# Fitting a nanobody to a grass disease resistance protein

The target is a disease resistance N-terminal domain-containing protein from the grass family, Poaceae, and the sequence here may be a single domain of it. The binding site is a mostly helical surface mixing hydrophobic, polar and charged side chains.

Target sequence: MAPVVSASLGTLGPLLVKLTAFLAGECGCLKGVRREIRSLKSELTSMHAAVQKYTMLVDPDVEVKACISLVRELAYDIEDCVDKFIHQLGSGGRHGSFMDFFRKTAHRLKTLGSRRGITTKLMI

Starting binder, a nanobody (VHH): QVQLVESGGGLVQAGGSLRLSCAASGSIFRIIISGWYRQAPGKQRELVAAITSDGSTEYADSVKGRFTISRGNAKNTVYLQMNSLSVEDTAVYYCAADILLDGGSEYDYDDDLYWGQGTQVTVSS

All structures and binding effects described here are computed, and none has been measured. Residues are numbered sequentially along each chain, without an antibody numbering scheme.

At the start, the nanobody meets the target with its three variable loops, CDR1, CDR2 and CDR3, and with part of its framework. Each round makes one mutation in the binder and compares the result with the running best, initially the starting design.

## CDR2 and CDR1 near target His48

Round 1 tests p.Ser53Asn against the target: a probable impairment of predicted binding. Ser53 in CDR2 hydrogen bonds to target Gln52 through both backbone and side chain. Asparagine keeps a hydrogen bond but loses the backbone one, and binder Asp54 stops resting against target Leu9 and His48. The longer side chain may hold the loop away from the helix. Serine stays.

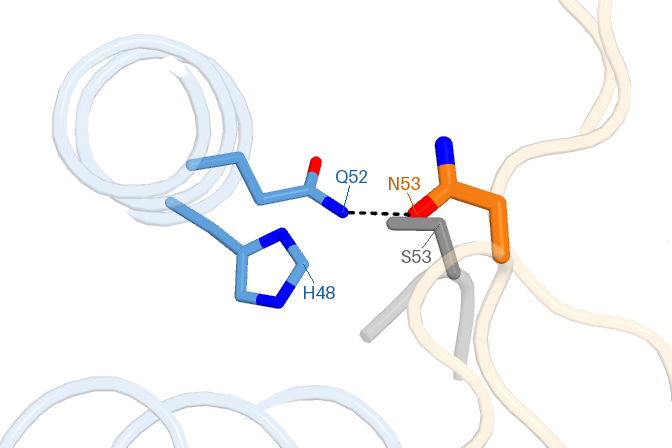
Close-up of p.Ser53Asn, with the old side chain in gray, the new one in orange, and target His48 and Gln52 in blue. The close-ups each come from a single predicted structure, whose polar contacts are dashed; the text goes by what most predictions agree on, which may be fewer bonds.

In round 2, the predicted effect of p.Asp54Lys on binding is strongly negative. Asp54 in CDR2 lies against target Leu9 and His48 and hydrogen bonds to the histidine. With lysine, the binder cannot be placed reliably, so its new contacts are unknown. A long, positive side chain is plausibly a poor substitute for a short hydrogen bond acceptor.

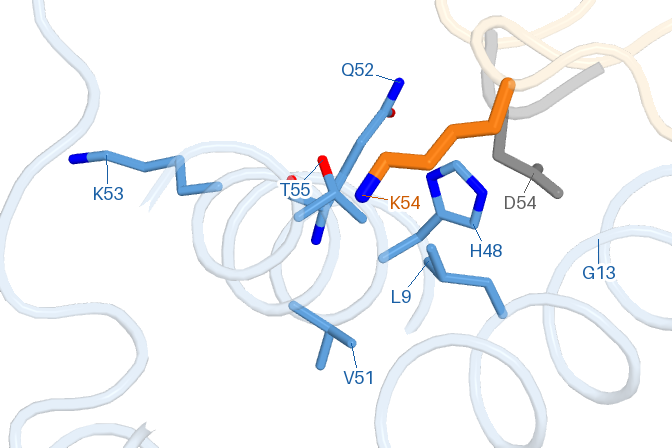
The p.Asp54Lys variant laid onto the earlier pose, near target residues including Leu9, His48 and Gln52.

For round 3, our model estimates that p.Ile32Leu diminishes binding. Either side chain at this CDR1 position touches target Thr45, but with leucine, binder Asp54 loses contact with target Leu9. The two residues are the same size and differ in branching, so a change of shape may be disturbing the neighboring loop. Isoleucine stays.

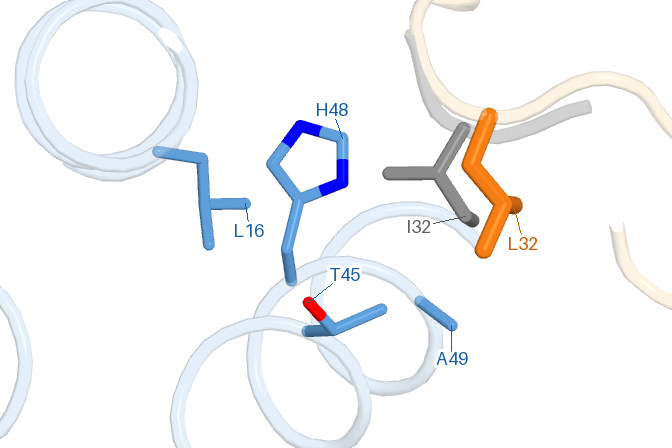
Close-up of p.Ile32Leu with target Leu16, Thr45, His48 and Ala49.

## CDR3 and its neighboring loops

What p.Tyr109Arg does in round 4, basically, is leave predicted binding about as it was. Tyr109 in CDR3 leans on target Ser42, whereas arginine only grazes Ser42 and Thr45. Binder Asp98 gains a hydrogen bond to target Thr45, while binder Asp112 loses its salt bridge to target Arg38. These changes may cancel out, and the mutation is not kept.

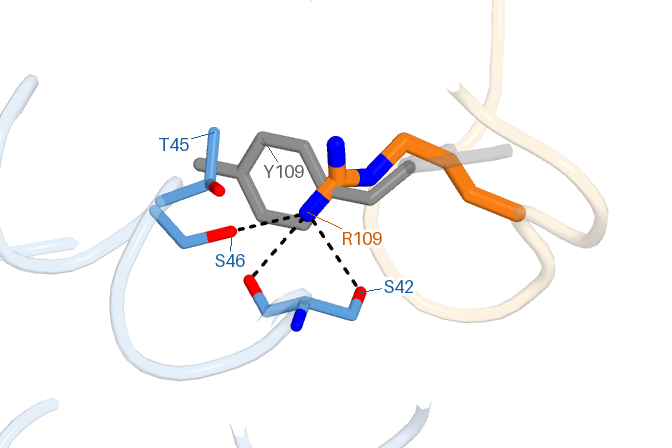
The p.Tyr109Arg site with target Ser42, Thr45 and Ser46, the old binder laid onto the new pose.

Round 5 brings p.Gly104Ile, and its expected consequence is preserved binding. Neither glycine nor isoleucine makes lasting contact with the target from this CDR3 position. The added hydrophobic surface apparently has nothing to bury itself against, and the running best keeps glycine.

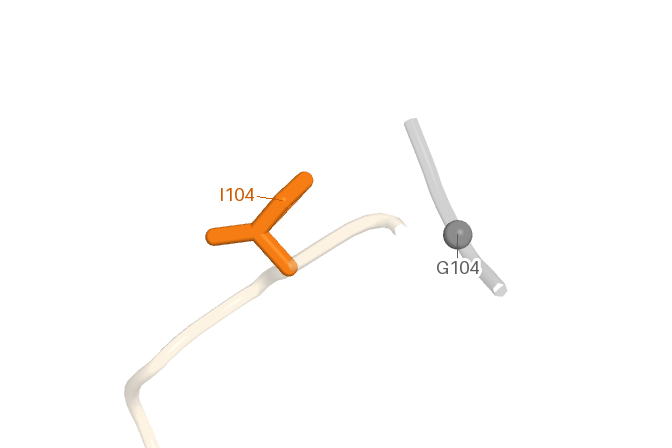
The p.Gly104Ile site, the old binder laid onto the new pose, with no target residue near enough to draw.

In round 6, the computed binding outcome for p.Asp54Leu, compared with the running best, is a large loss. Leucine is roughly aspartate's shape but cannot make its hydrogen bond to target His48, and no dependable complex emerges. Taken with the lysine result, this suggests that the CDR2 position needs aspartate's polar chemistry, and that similar shape is not enough.

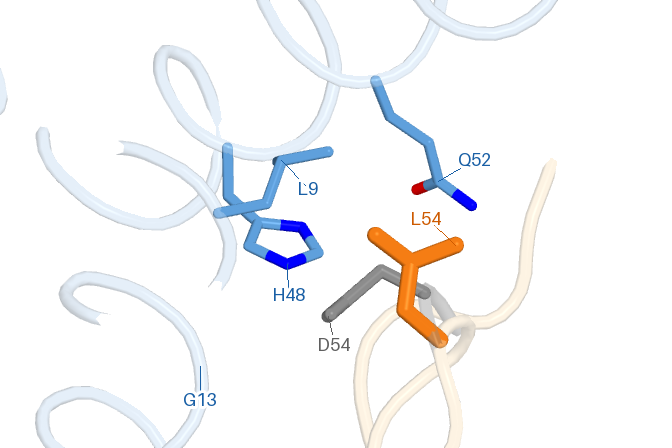
Close-up of p.Asp54Leu with target Leu9, Gly13, His48 and Gln52.

Round 7 tests p.Tyr107Ile against the target: a probable improvement in predicted binding. Tyr107 in CDR3 has no consistent partner, whereas isoleucine settles against target Leu122, near the end of the chain. Pairing these aliphatic side chains may shield enough hydrophobic surface to outweigh a lost salt bridge between binder Asp112 and target Arg38. This variant becomes the running best.

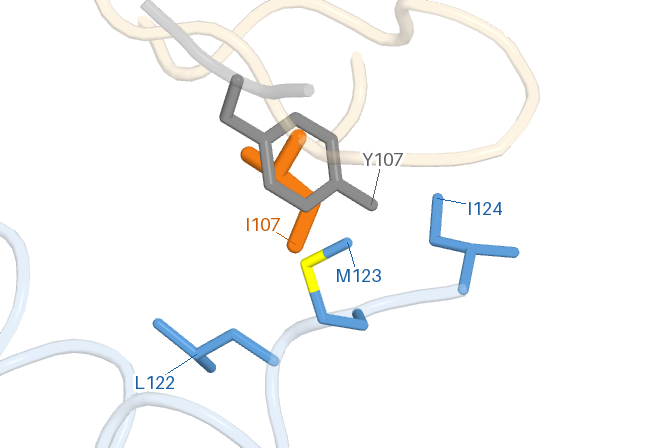
Close-up of p.Tyr107Ile with target Leu122, Met123 and Ile124.

In round 8, the modelled effect of p.Phe29Trp on binding is neutral. In the running best, Phe29 of CDR1 touches target Ile124, and tryptophan does the same. Binder Asp102 also reaches that isoleucine, while binder Arg45 loses a hydrogen bond to the backbone of target Ala24. The larger ring seems to offer no net advantage, and phenylalanine stays.

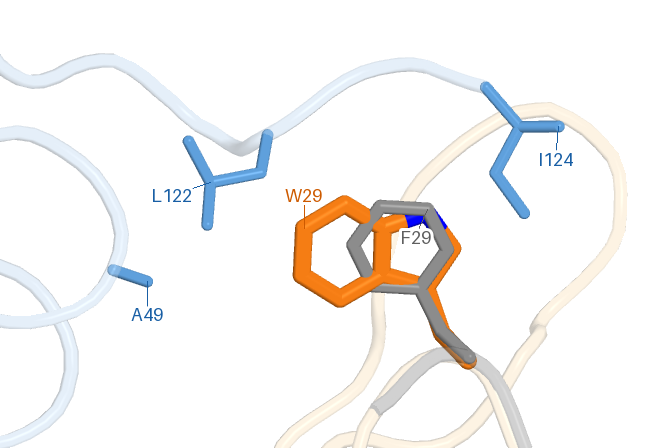
Close-up of p.Phe29Trp with target Ala49, Leu122 and Ile124.

For round 9, our model estimates that p.Ser53Ile sharply diminishes binding. Isoleucine removes the hydroxyl with which this CDR2 serine bonds to target Gln52, and the binder finds no convincing placement. Since polar asparagine also falls short, the position probably depends on serine's small size as well as its hydrogen bonding.

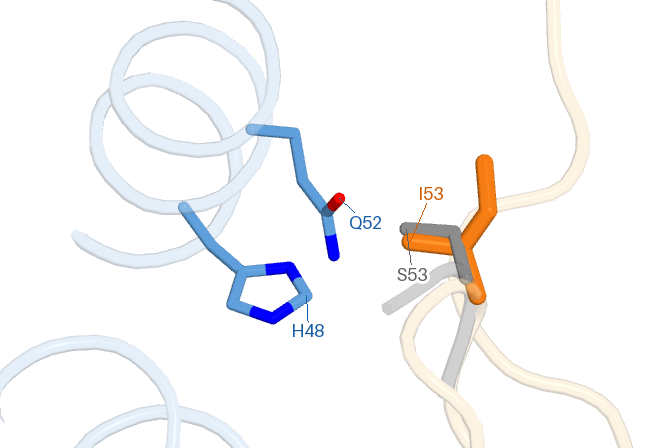
Close-up of p.Ser53Ile with target His48 and Gln52.

## CDR2 along the helix around target Val17

What p.Glu58Trp does in round 10, basically, is boost predicted binding. Glu58 in CDR2 lies against target Pro14 and Val17, nonpolar residues that offer its charge no partner. Tryptophan covers target Val17 and Ala21, and its broad ring probably suits that hydrophobic patch better.

The binder also shifts. Its Arg30, Gln44 and Leu47 gain contacts with target Ala49, Glu26 and Thr20, respectively. Meanwhile binder Ile33 leaves target Val17, and binder Tyr37 leaves target Ala21 and Ala24, so the benefit may partly reflect the new seating. Trp58 joins Ile107 in the running best.

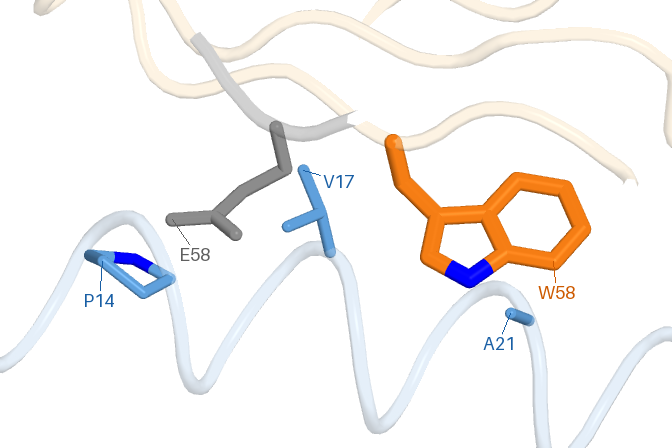
Close-up of p.Glu58Trp with target Pro14, Val17 and Ala21.

Round 11 brings p.Trp58Ala, and its expected consequence is greatly weakened binding. Alanine still touches target Val17 but no longer reaches Ala21, and the binder moves. Its Ser56 picks up target Val17, but hydrogen bonds disappear between the binder's Ser53 backbone and target Gln52, and between binder Asp54 and target His48. The large ring may therefore help position the whole of CDR2.

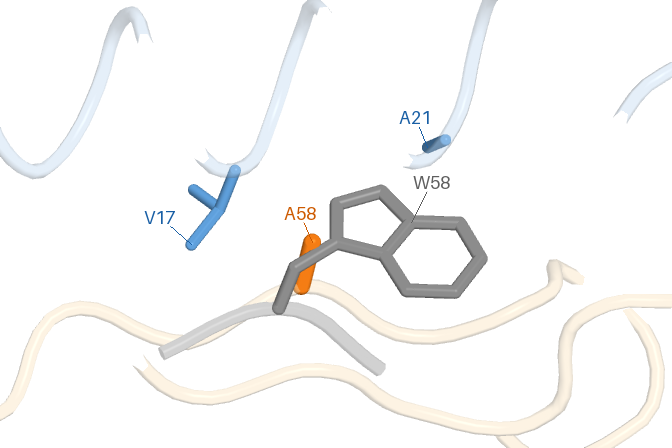
Close-up of p.Trp58Ala with target Val17 and Ala21.

In round 12, the computed binding outcome for p.Thr52Phe, set against the running best, is a heavy loss. Thr52 in CDR2 sits against target Gly13, where the lack of a side chain allows a close approach to the helix. Phenylalanine yields no trustworthy arrangement of the complex, plausibly because its ring has too little room.

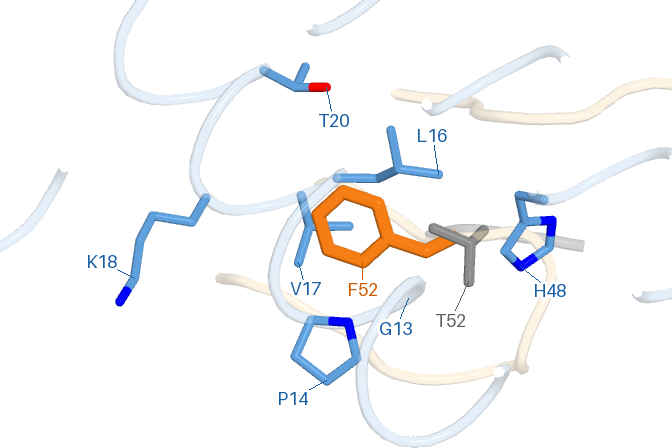
The p.Thr52Phe variant laid onto the earlier pose, near target residues including Gly13, Leu16, Val17 and His48.

Round 13 tests p.Ala50Phe against the target: a probable severe impairment of predicted binding. Ala50 in CDR2 only brushes target Val17, which might suggest a gap to fill. Yet with phenylalanine the binder's position becomes uncertain. Any space there is probably much smaller than an aromatic ring, and alanine stays.

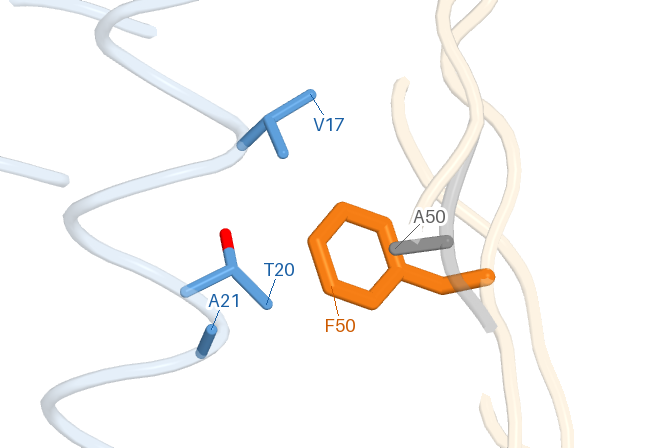
Close-up of p.Ala50Phe with target Val17, Thr20 and Ala21.

In round 14, the predicted effect of p.Ser56Met on binding is negative. Ser56 in CDR2 rests on target Gly13 and Pro14. Methionine keeps those partners and adds target Val17, but binder Thr52 loses touch with target Gly13. The extra reach may come at the expense of a neighbor's close fit, and serine stays.

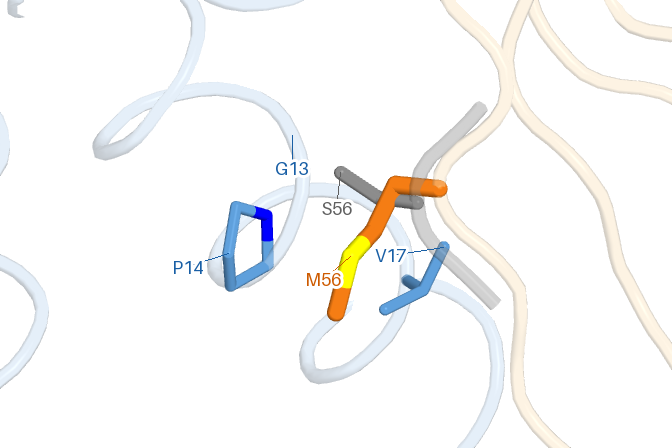
Close-up of p.Ser56Met with target Gly13, Pro14 and Val17.

For round 15, our model estimates that p.Thr52Met greatly diminishes binding. Where threonine meets only target Gly13, methionine also reaches Leu16, Val17 and His48. However, the binder is displaced: its Ile32 leaves target Ala49, its Leu47 leaves target Ala24, and its Ser53 loses the backbone hydrogen bond to target Gln52. As with phenylalanine, excess bulk is the likely problem.

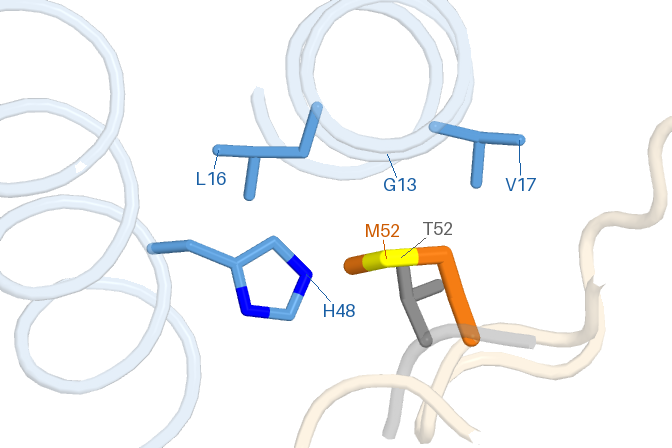
Close-up of p.Thr52Met with target Gly13, Leu16, Val17 and His48.

What p.Trp58Leu does in round 16, basically, is reduce predicted binding. Leucine retains the contacts with target Val17 and Ala21, but the binder's framework Leu47 parts from target Ala24. The setback is smaller than with alanine, consistent with a patch that rewards broad hydrophobic coverage. Tryptophan stays.

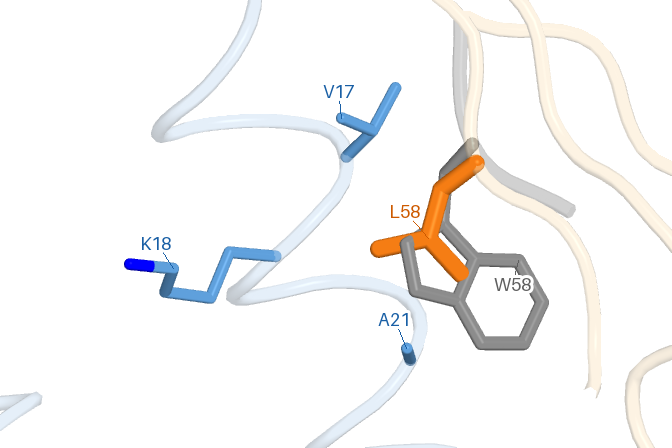
Close-up of p.Trp58Leu with target Val17, Lys18 and Ala21.

## CDR3 and CDR1 near target Lys41

Round 17 brings p.Leu113Tyr, and its expected consequence is weakened binding. Leu113 in CDR3 makes only glancing contact with target Lys41, and so does tyrosine. The contacts do not explain this result. The running best keeps leucine.

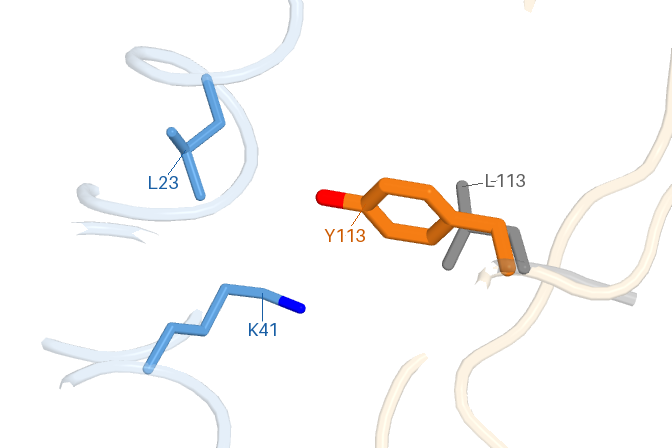
Close-up of p.Leu113Tyr with target Leu23 and Lys41.

In round 18, the computed binding outcome for p.Ile33Gln, relative to the running best, is a large loss. Ile33 in CDR1 makes a hydrophobic contact with target Leu16. Glutamine instead touches and hydrogen bonds to target Thr20, and binder Thr52 gains target Val17. But binder Arg30 and Ser56 leave target Ala49 and Gly13, respectively, and binder Ser53 loses its backbone bond to target Gln52. The new polar contact apparently cannot make up for the disturbed fit.

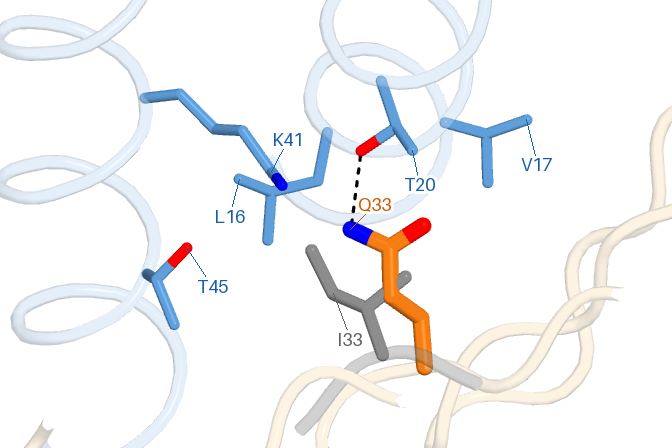
Close-up of p.Ile33Gln with target Leu16, Val17, Thr20, Lys41 and Thr45.

## The interface as a whole

The overall best design comes from round 10 and carries p.Glu58Trp and p.Tyr107Ile. It is predicted to bind far better than the starting nanobody, and its interface is modelled with confidence.

Final sequence: QVQLVESGGGLVQAGGSLRLSCAASGSIFRIIISGWYRQAPGKQRELVAAITSDGSTWYADSVKGRFTISRGNAKNTVYLQMNSLSVEDTAVYYCAADILLDGGSEIDYDDDLYWGQGTQVTVSS

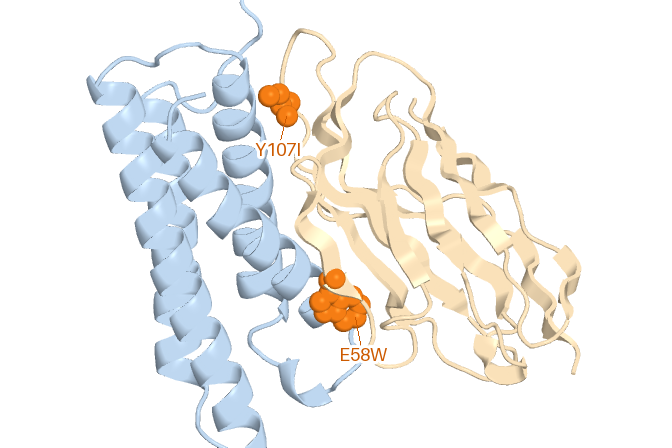
The whole final complex, with the target in pale blue, the binder in pale orange, and the side chains changed by p.Glu58Trp and p.Tyr107Ile as orange spheres.

The predictions favor a binder anchored through CDR2. That means a broad hydrophobic side chain at binder position 58 over target Val17 and Ala21, with tryptophan the best of those tried. It also means short polar residues, binder Ser53 and Asp54, hydrogen bonding to target Gln52 and His48, and compact ones at binder positions 50, 52 and 56, close to the helix.

In CDR1, they favor isoleucine at position 33 against target Leu16, and at position 32 against target Thr45 and Ala49. In CDR3, they prefer Ile107 and Leu113 to tyrosines, although the contact between binder Ile107 and target Leu122 is not evident in the final complex. Binder Leu47 against target Thr20, Ala21 and Ala24, and the salt bridge from binder Asp98 to target Lys41, also belong to the interface, but no mutation tests them.

The predictions argue against adding bulk at binder positions 50, 52, 53 and 56, shrinking position 58, putting a positive or hydrophobic residue at 54, or making 33 polar. Above all, they favor keeping CDR2 seated against target His48 and Gln52 over gaining new contacts that pull it away.